The surface this binder covers on the catalytic subunit of bacterial molybdopterin synthase is a hydrophobic patch of tyrosine, methionine, proline and tryptophan, bordered by charged side chains and exposed backbone. Every structure and binding outcome here comes from a computer prediction, with nothing measured in the laboratory.

Target sequence: MIALTADPIDFSSAYHYLQTDEAGAIDFFFGVVRNNTQKRDVQQLDYEAYGPMAVREMQKIADEACRRWNVLRYVIIHRTGVLRIGEMAVLIGVATPHRDAAFEATRYIIDTIKQTVPIWKKERFTDGEVWVNATP

Starting binder, a 78-residue helical miniprotein: SAEEIARENAEAEARVRKQFVLLKRGNASREEVLGVFRELKEIEARYPNMTPDLKEFLSKTREMALQRMRELAEEAAQ

Co-folded model of the target and the binder:
Amino acid sequence: MIALTADPIDFSSAYHYLQTDEAGAIDFFFGVVRNNTQKRDVQQLDYEAYGPMAVREMQKIADEACRRWNVLRYVIIHRTGVLRIGEMAVLIGVATPHRDAAFEATRYIIDTIKQTVPIWKKERFTDGEVWVNATP
Amino acid sequence: SAEEIARENAEAEARVRKQFVLLKRGNASREEVLGVFRELKEIEARYPNMTPDLKEFLSKTREMALQRMRELAEEAAQ
Repeated sequence: MIALTADPIDFSSAYHYLQTDEAGAIDFFFGVVRNNTQKRDVQQLDYEAYGPMAVREMQKIADEACRRWNVLRYVIIHRTGVLRIGEMAVLIGVATPHRDAAFEATRYIIDTIKQTVPIWKKERFTDGEVWVNATP
Repeated sequence: SAEEIARENAEAEARVRKQFVLLKRGNASREEVLGVFRELKEIEARYPNMTPDLKEFLSKTREMALQRMRELAEEAAQ
């Protein structure tokens, strides 16, 4: 399951989707909006995406993960639009028979998303916008 | 024709993608960044019927190249 969505990510639905009788491990990565260490208070993050390519690139990443590991099911959901501190920006879930594959596939997916998927974020402060390097 | 425009958009996107991925490495040389600017200009000239979303992707990629050039200029000044 792969999605770009402006809506809050539904973790409970993702968890139920990943459950299978053959899955002995489910691993999750949550990318959460946090206050930056800069001296200005971060009010919001605005996530922009080139949607058509972003979905195709995430699908390619998931397909490669399934070729390299025994992935039973996967979820990759990235949020777009304006998010507040504490909101989930990205959810990756991987279900596998045994834990080592779950950890390895999850790590591969997030690291590769950061390298190839056209998603950008801007920090918004009370006094203006600052363009942040396009790293999810 | 609509089919020709769709094919051209796919070609343009693939070319923009190559420049985007090059810049995402974070260590493009000055010569590589100058090549990015030339390629993006050639893409715009060759594919005048790009979709609005693809034009925005190209514009964002150009912004990345500009940022990298600023970083290189700062490094050279030290």

The binder initially meets the target through E13, R17, F20 and K24 on helix 1, and D53, E56, F57 and K60 on helix 3. Each trial mutates the incumbent, meaning the best design so far, and is compared with it.

Problem 1. What does R62->T, on helix 3, do to predicted binding?

Solution. It is greatly reduced, and the start remains the incumbent. Binder R62 has no persistent contact with the target, yet with threonine the complex cannot be placed reliably. Contacts do not explain this; perhaps the beta-branched threonine destabilizes the helix.

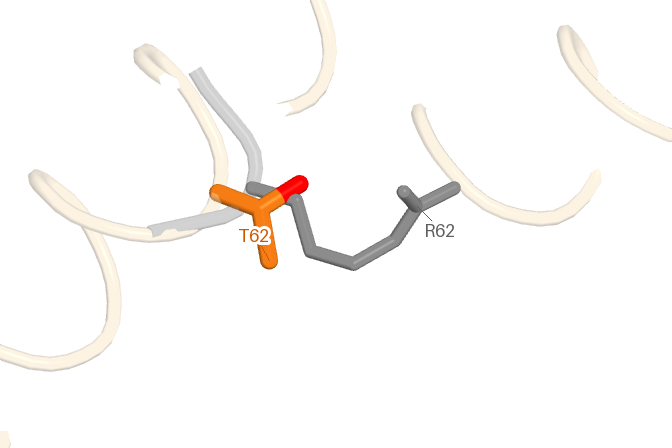
R62->T, with the old side chain in gray and the new in orange; target residues, blue in close-ups, are too distant to appear here. Here and below, any dashes link polar atoms that lie close in one sampled model; the discussion ignores those that don't recur across predictions.

Problem 2. How does R17->H, on helix 1, compare with the start?

Solution. It ranks far higher and becomes the incumbent. Arginine forms a salt bridge with target E57 but lies near the target's positive K60. Histidine still rests against target M53 and E57 and adds a hydrogen bond to the T116 backbone. Binder E13 also gains contact with target M53, and binder V21 with target T116. A closer fit with less repulsion plausibly outweighs the lost salt bridge.

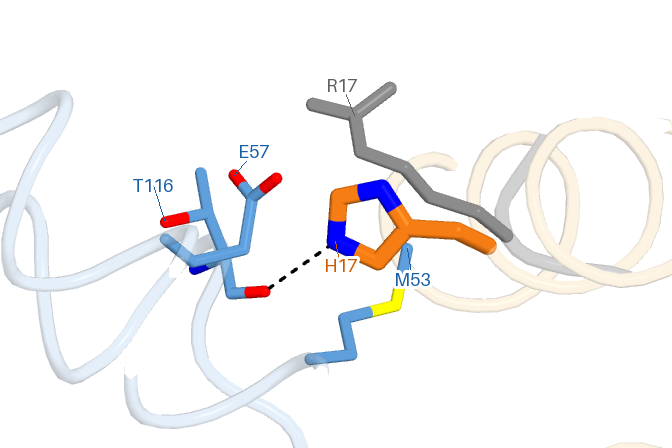
R17->H beside target M53, E57 and T116.

Problem 3. What follows from E13->D, which shortens an acid on helix 1?

Solution. Predicted binding is sharply reduced, so E13 stays. Both acids hydrogen-bond to target Y50, lie against Y50 and M53, and pair with the target's R56. The contacts leave the loss unexplained, though aspartate may reach the same partners with poorer geometry.

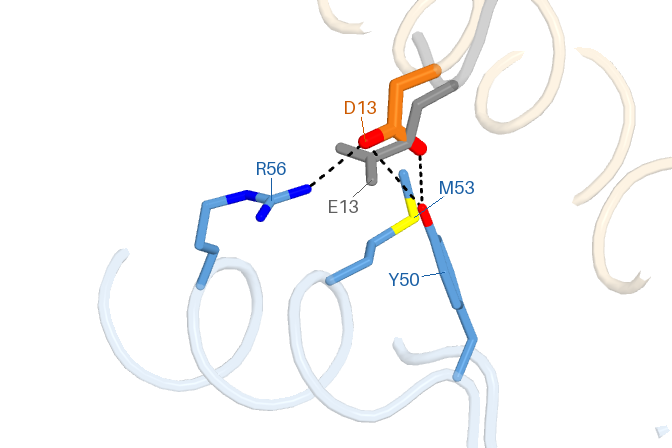
E13->D with target Y50, M53 and R56.

Problem 4. Where does D53->E + L66->A, both on helix 3, rank?

Solution. It ranks higher, and both mutations carry forward. Either acid at binder position 53 leans on target Y50, while neither residue at 66 keeps a contact with the target. Glutamate favors helices more than aspartate does, which may help, but neither mutation can be credited alone.

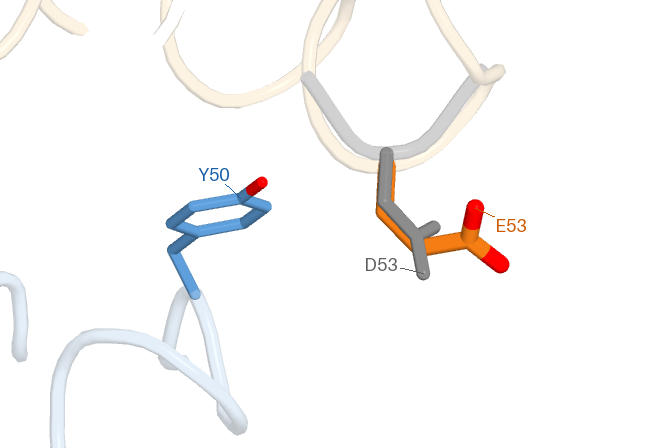
D53->E next to target Y50.

Problem 5. What does E53->S do at the same binder position?

Solution. Predicted binding is essentially unchanged, and the incumbent keeps E53. Serine also touches target Y50, suggesting that this contact needs neither a negative charge nor a long side chain.

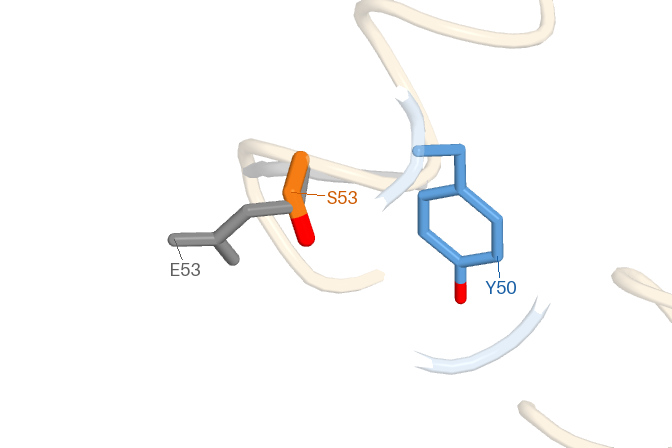
E53->S next to target Y50.

Problem 6. How does the design fare with E56->R + F57->L on helix 3?

Solution. The pair is predicted to impair binding and is dropped. Arginine removes an acid from beside target E48 but finds no lasting partner. Binder F57 spans target Y50, M53, P118 and W120, whereas leucine reaches only Y50 and W120. Lost hydrophobic coverage is a likely cause, though the mutations are not tested separately.

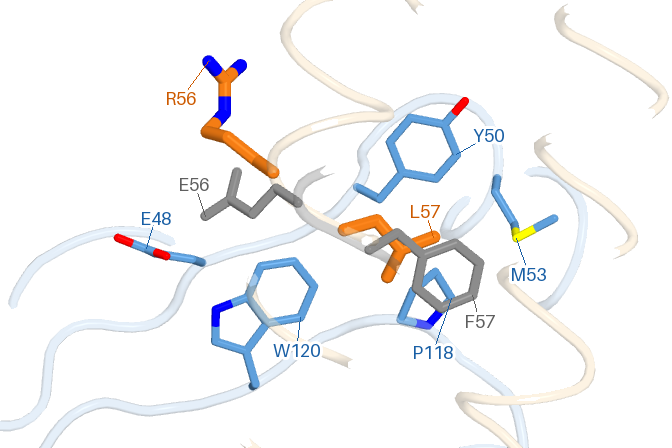
E56->R + F57->L with target E48, Y50, M53, P118 and W120.

Problem 7. What is the effect of L54->I + F57->Y on that helix?

Solution. The variant ranks lower, and the incumbent stands. Binder L54 sits against target Y50, which isoleucine only grazes. The new tyrosine keeps target Y50, P118 and W120 but misses M53. Binder H17 loses its backbone hydrogen bond and binder E53 leaves target Y50, although binder F20 gains target T116 and W120. Either the altered branching or the added hydroxyl could disturb the fit.

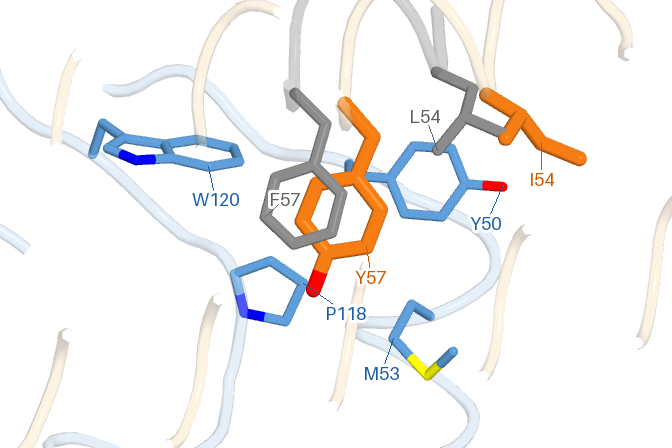
L54->I + F57->Y with target Y50, M53, P118 and W120.

Problem 8. What happens with E13->L, which puts a hydrophobic residue on helix 1?

Solution. Predicted binding is greatly reduced, and E13 is retained. No reliable arrangement of the complex emerges. Leucine can supply neither the hydrogen bond to target Y50 nor the salt bridge with target R56. Together with the aspartate result, this suggests that both reach and polar chemistry matter.

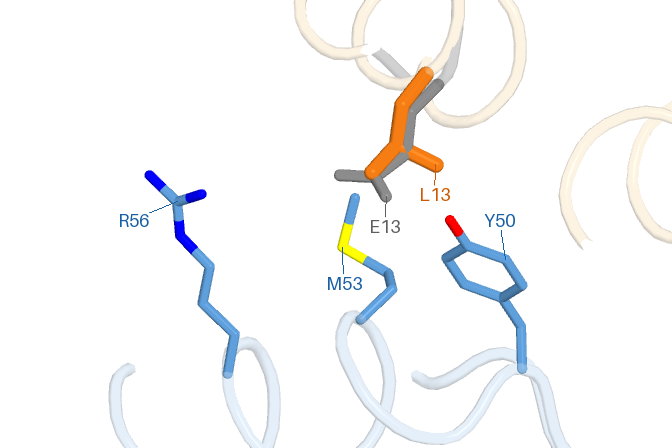
E13->L with target Y50, M53 and R56.

Problem 9. How does F57->W, a larger ring on helix 3, compare?

Solution. It ranks about level, so F57 stays. Like phenylalanine, tryptophan covers target Y50, M53, P118 and W120. The binder shifts and trades contacts: among other changes, its F20 exchanges target V117 for W120, its K24 bonds to the target's V117 backbone, and its E13 leaves target M53. The patch appears to accommodate the extra bulk without net benefit.

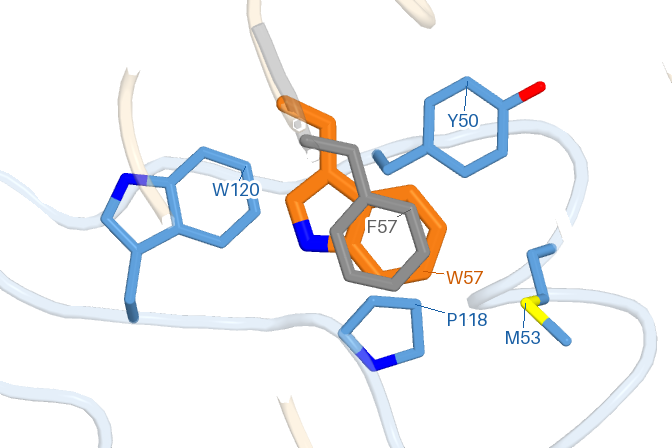
F57->W among target Y50, M53, P118 and W120.

Problem 10. What does H17->K do on helix 1?

Solution. It is predicted to impair binding severely, and H17 remains. Lysine behaves like the original arginine, touching target M53, pairing with target E57 and approaching target K60. The hydrogen bond to the target's T116 backbone disappears. Binder F20 gains target T116 and W120, but this apparently cannot offset the missing bond and the nearby like charge.

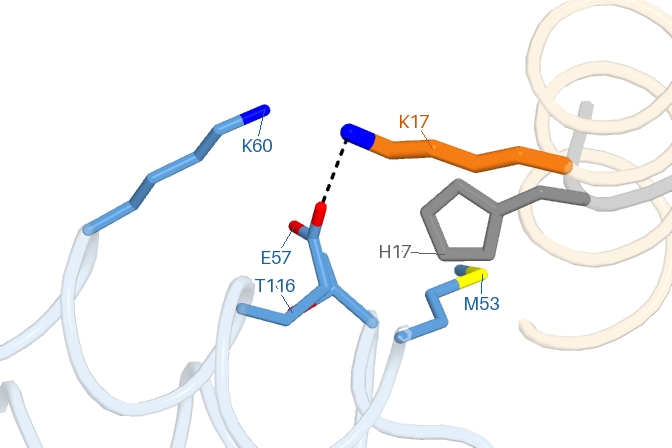
H17->K with target M53, E57, K60 and T116.

Problem 11. Where does V21->H + K24->D, further along helix 1, rank?

Solution. It ranks far lower, and neither mutation is kept. Binder position 21 trades contact with target T116 for contact with Q115, including a backbone hydrogen bond. Binder K24 bonds to the target's K114 backbone and lies against Q115, whereas aspartate merely brushes K114. Aspartate cannot donate a hydrogen bond to a backbone carbonyl, a plausible cost, but either mutation may be responsible.

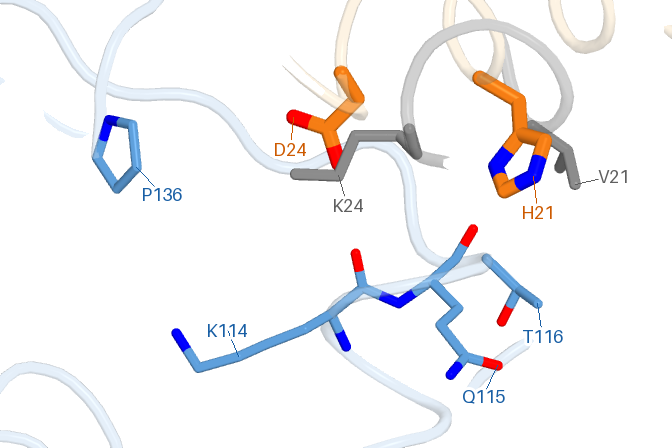
V21->H + K24->D with target K114, Q115, T116 and P136.

Problem 12. What results from H17->A, which trims this helix 1 side chain to a methyl group?

Solution. Predicted binding is strongly reduced, leaving the incumbent in place. Alanine touches only target M53, losing E57 and the T116 backbone bond. The contacts that binder E13 and V21 gained alongside histidine also vanish. Simply removing positive charge therefore seems insufficient: histidine appears to contribute through its own shape and hydrogen bond.

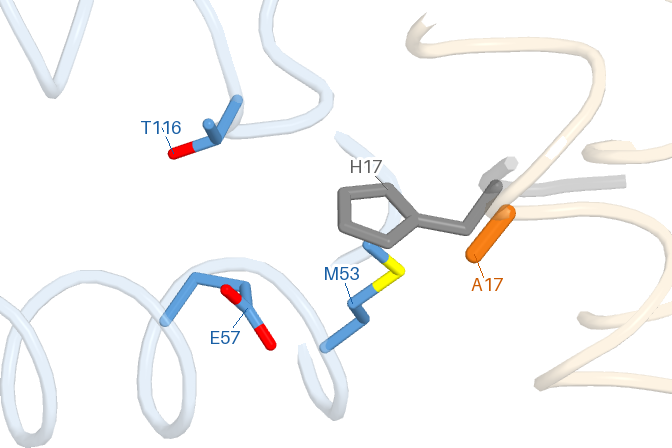
H17->A with target M53, E57 and T116.

Problem 13. How does the charge reversal E63->R, on helix 3, fare?

Solution. Predicted binding is about the same, and E63 is kept. Glutamate hydrogen-bonds to target N133, while arginine has no regular partner. Meanwhile binder F20 gains target T116 and W120. The lost bond may be worth little, or the added packing may compensate.

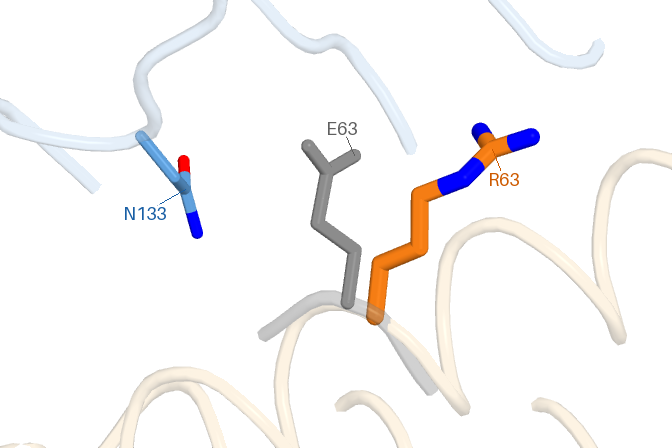
E63->R near target N133.

Problem 14. What does F57->V do on helix 3?

Solution. It ranks lower and is set aside. Valine touches target Y50, M53 and W120 but misses P118. The binder moves, and its E13 loses target Y50 while approaching the target's negative E57. This single mutation supports the inference that a broad ring at binder position 57 helps seat the interface.

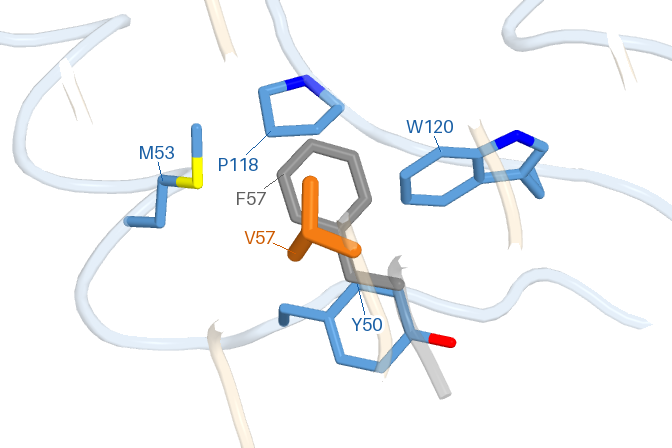
F57->V among target Y50, M53, P118 and W120.

Problem 15. What follows from K60->G, which removes a side chain from helix 3?

Solution. Predicted binding is greatly improved, making this the incumbent. The lysine lies against target W120 and hydrogen-bonds to N133, while glycine only skims W120 and V132. The binder repositions: its F20 gains target W120, its E63 pairs with target K122 and touches V132, and its E56 is no longer near target E48. Binder H17 and V21 lose contact with target E57 and T116, respectively. Although glycine usually weakens helices, the freed space may let its neighbors fit better.

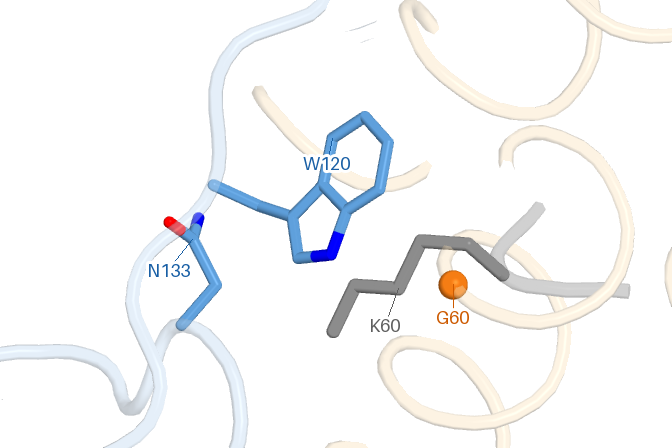
K60->G beside target W120 and N133.

Problem 16. How does L54->V, on helix 3, compare with this incumbent?

Solution. It is predicted to impair binding, so L54 stays. Valine still meets target Y50, and binder H17 and F57 regain target E57 and M53, respectively. These contacts do not account for the decline; valine's shorter reach or weaker helix preference might.

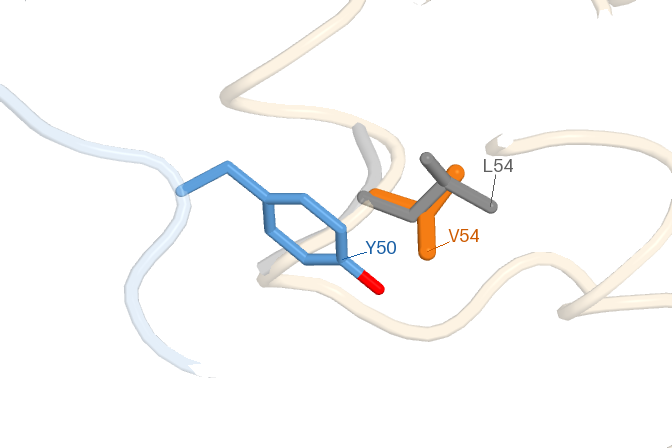
L54->V against target Y50.

Problem 17. What does L54->S, a polar replacement at that position, do?

Solution. It ranks far lower and is not adopted. Serine replaces leucine's packing against target Y50 with a hydrogen bond. Some contacts appear elsewhere, including a bond from binder K24 to the target's A134 backbone, but binder E13, E63 and M64 lose their respective interactions with target M53, K122 and W120. Leucine's nonpolar shape seems to support the wider interface better than this hydrogen bond does.

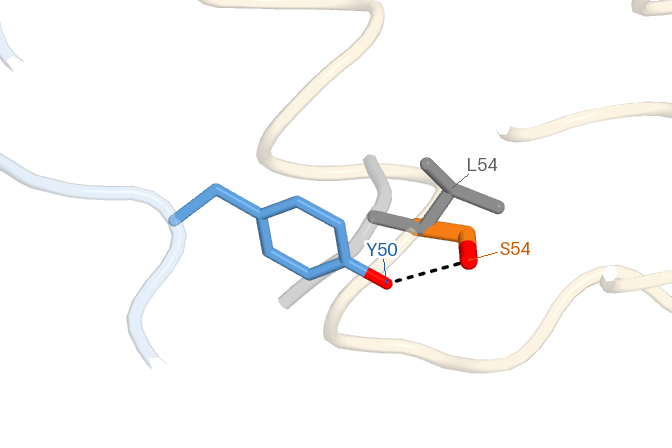
L54->S against target Y50.

The best design overall comes from trial 15. It carries R17->H + D53->E + K60->G + L66->A and ranks far higher than the start, with a confidently predicted interface.

Final sequence: SAEEIARENAEAEARVHKQFVLLKRGNASREEVLGVFRELKEIEARYPNMTPELKEFLSGTREMAAQRMRELAEEAAQ

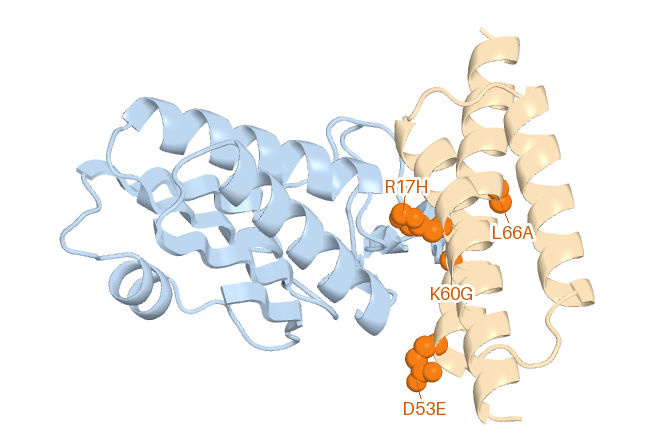
The final complex, with the target in pale blue, the binder in pale orange and the side chains that differ from the start as orange spheres.

Against this target, the predictions favor a broad hydrophobic ring at binder position 57, phenylalanine or tryptophan, over target Y50, P118 and W120. Binder F20 shares that patch, and leucine at binder position 54 flanks target Y50. On helix 1, they favor glutamate at 13, reaching target Y50 and R56, and histidine at 17, bonding to the target's T116 backbone. Binder K24 also bonds to the target backbone, though its contribution is never isolated.

On helix 3, glycine is preferred to lysine at 60, probably because it makes room, while position 53 accepts glutamate or serine. In the final model, binder E63 pairs with target K122, and the untested binder residues M64, Q67 and E71 extend the interface from target W120 to V132 and T135.

The predictions disfavor aspartate or leucine at binder position 13, long positive side chains or alanine at 17, valine or serine at 54, and small aliphatic residues at 57. They also disfavor threonine at 62, even though that position has no lasting contact with the target.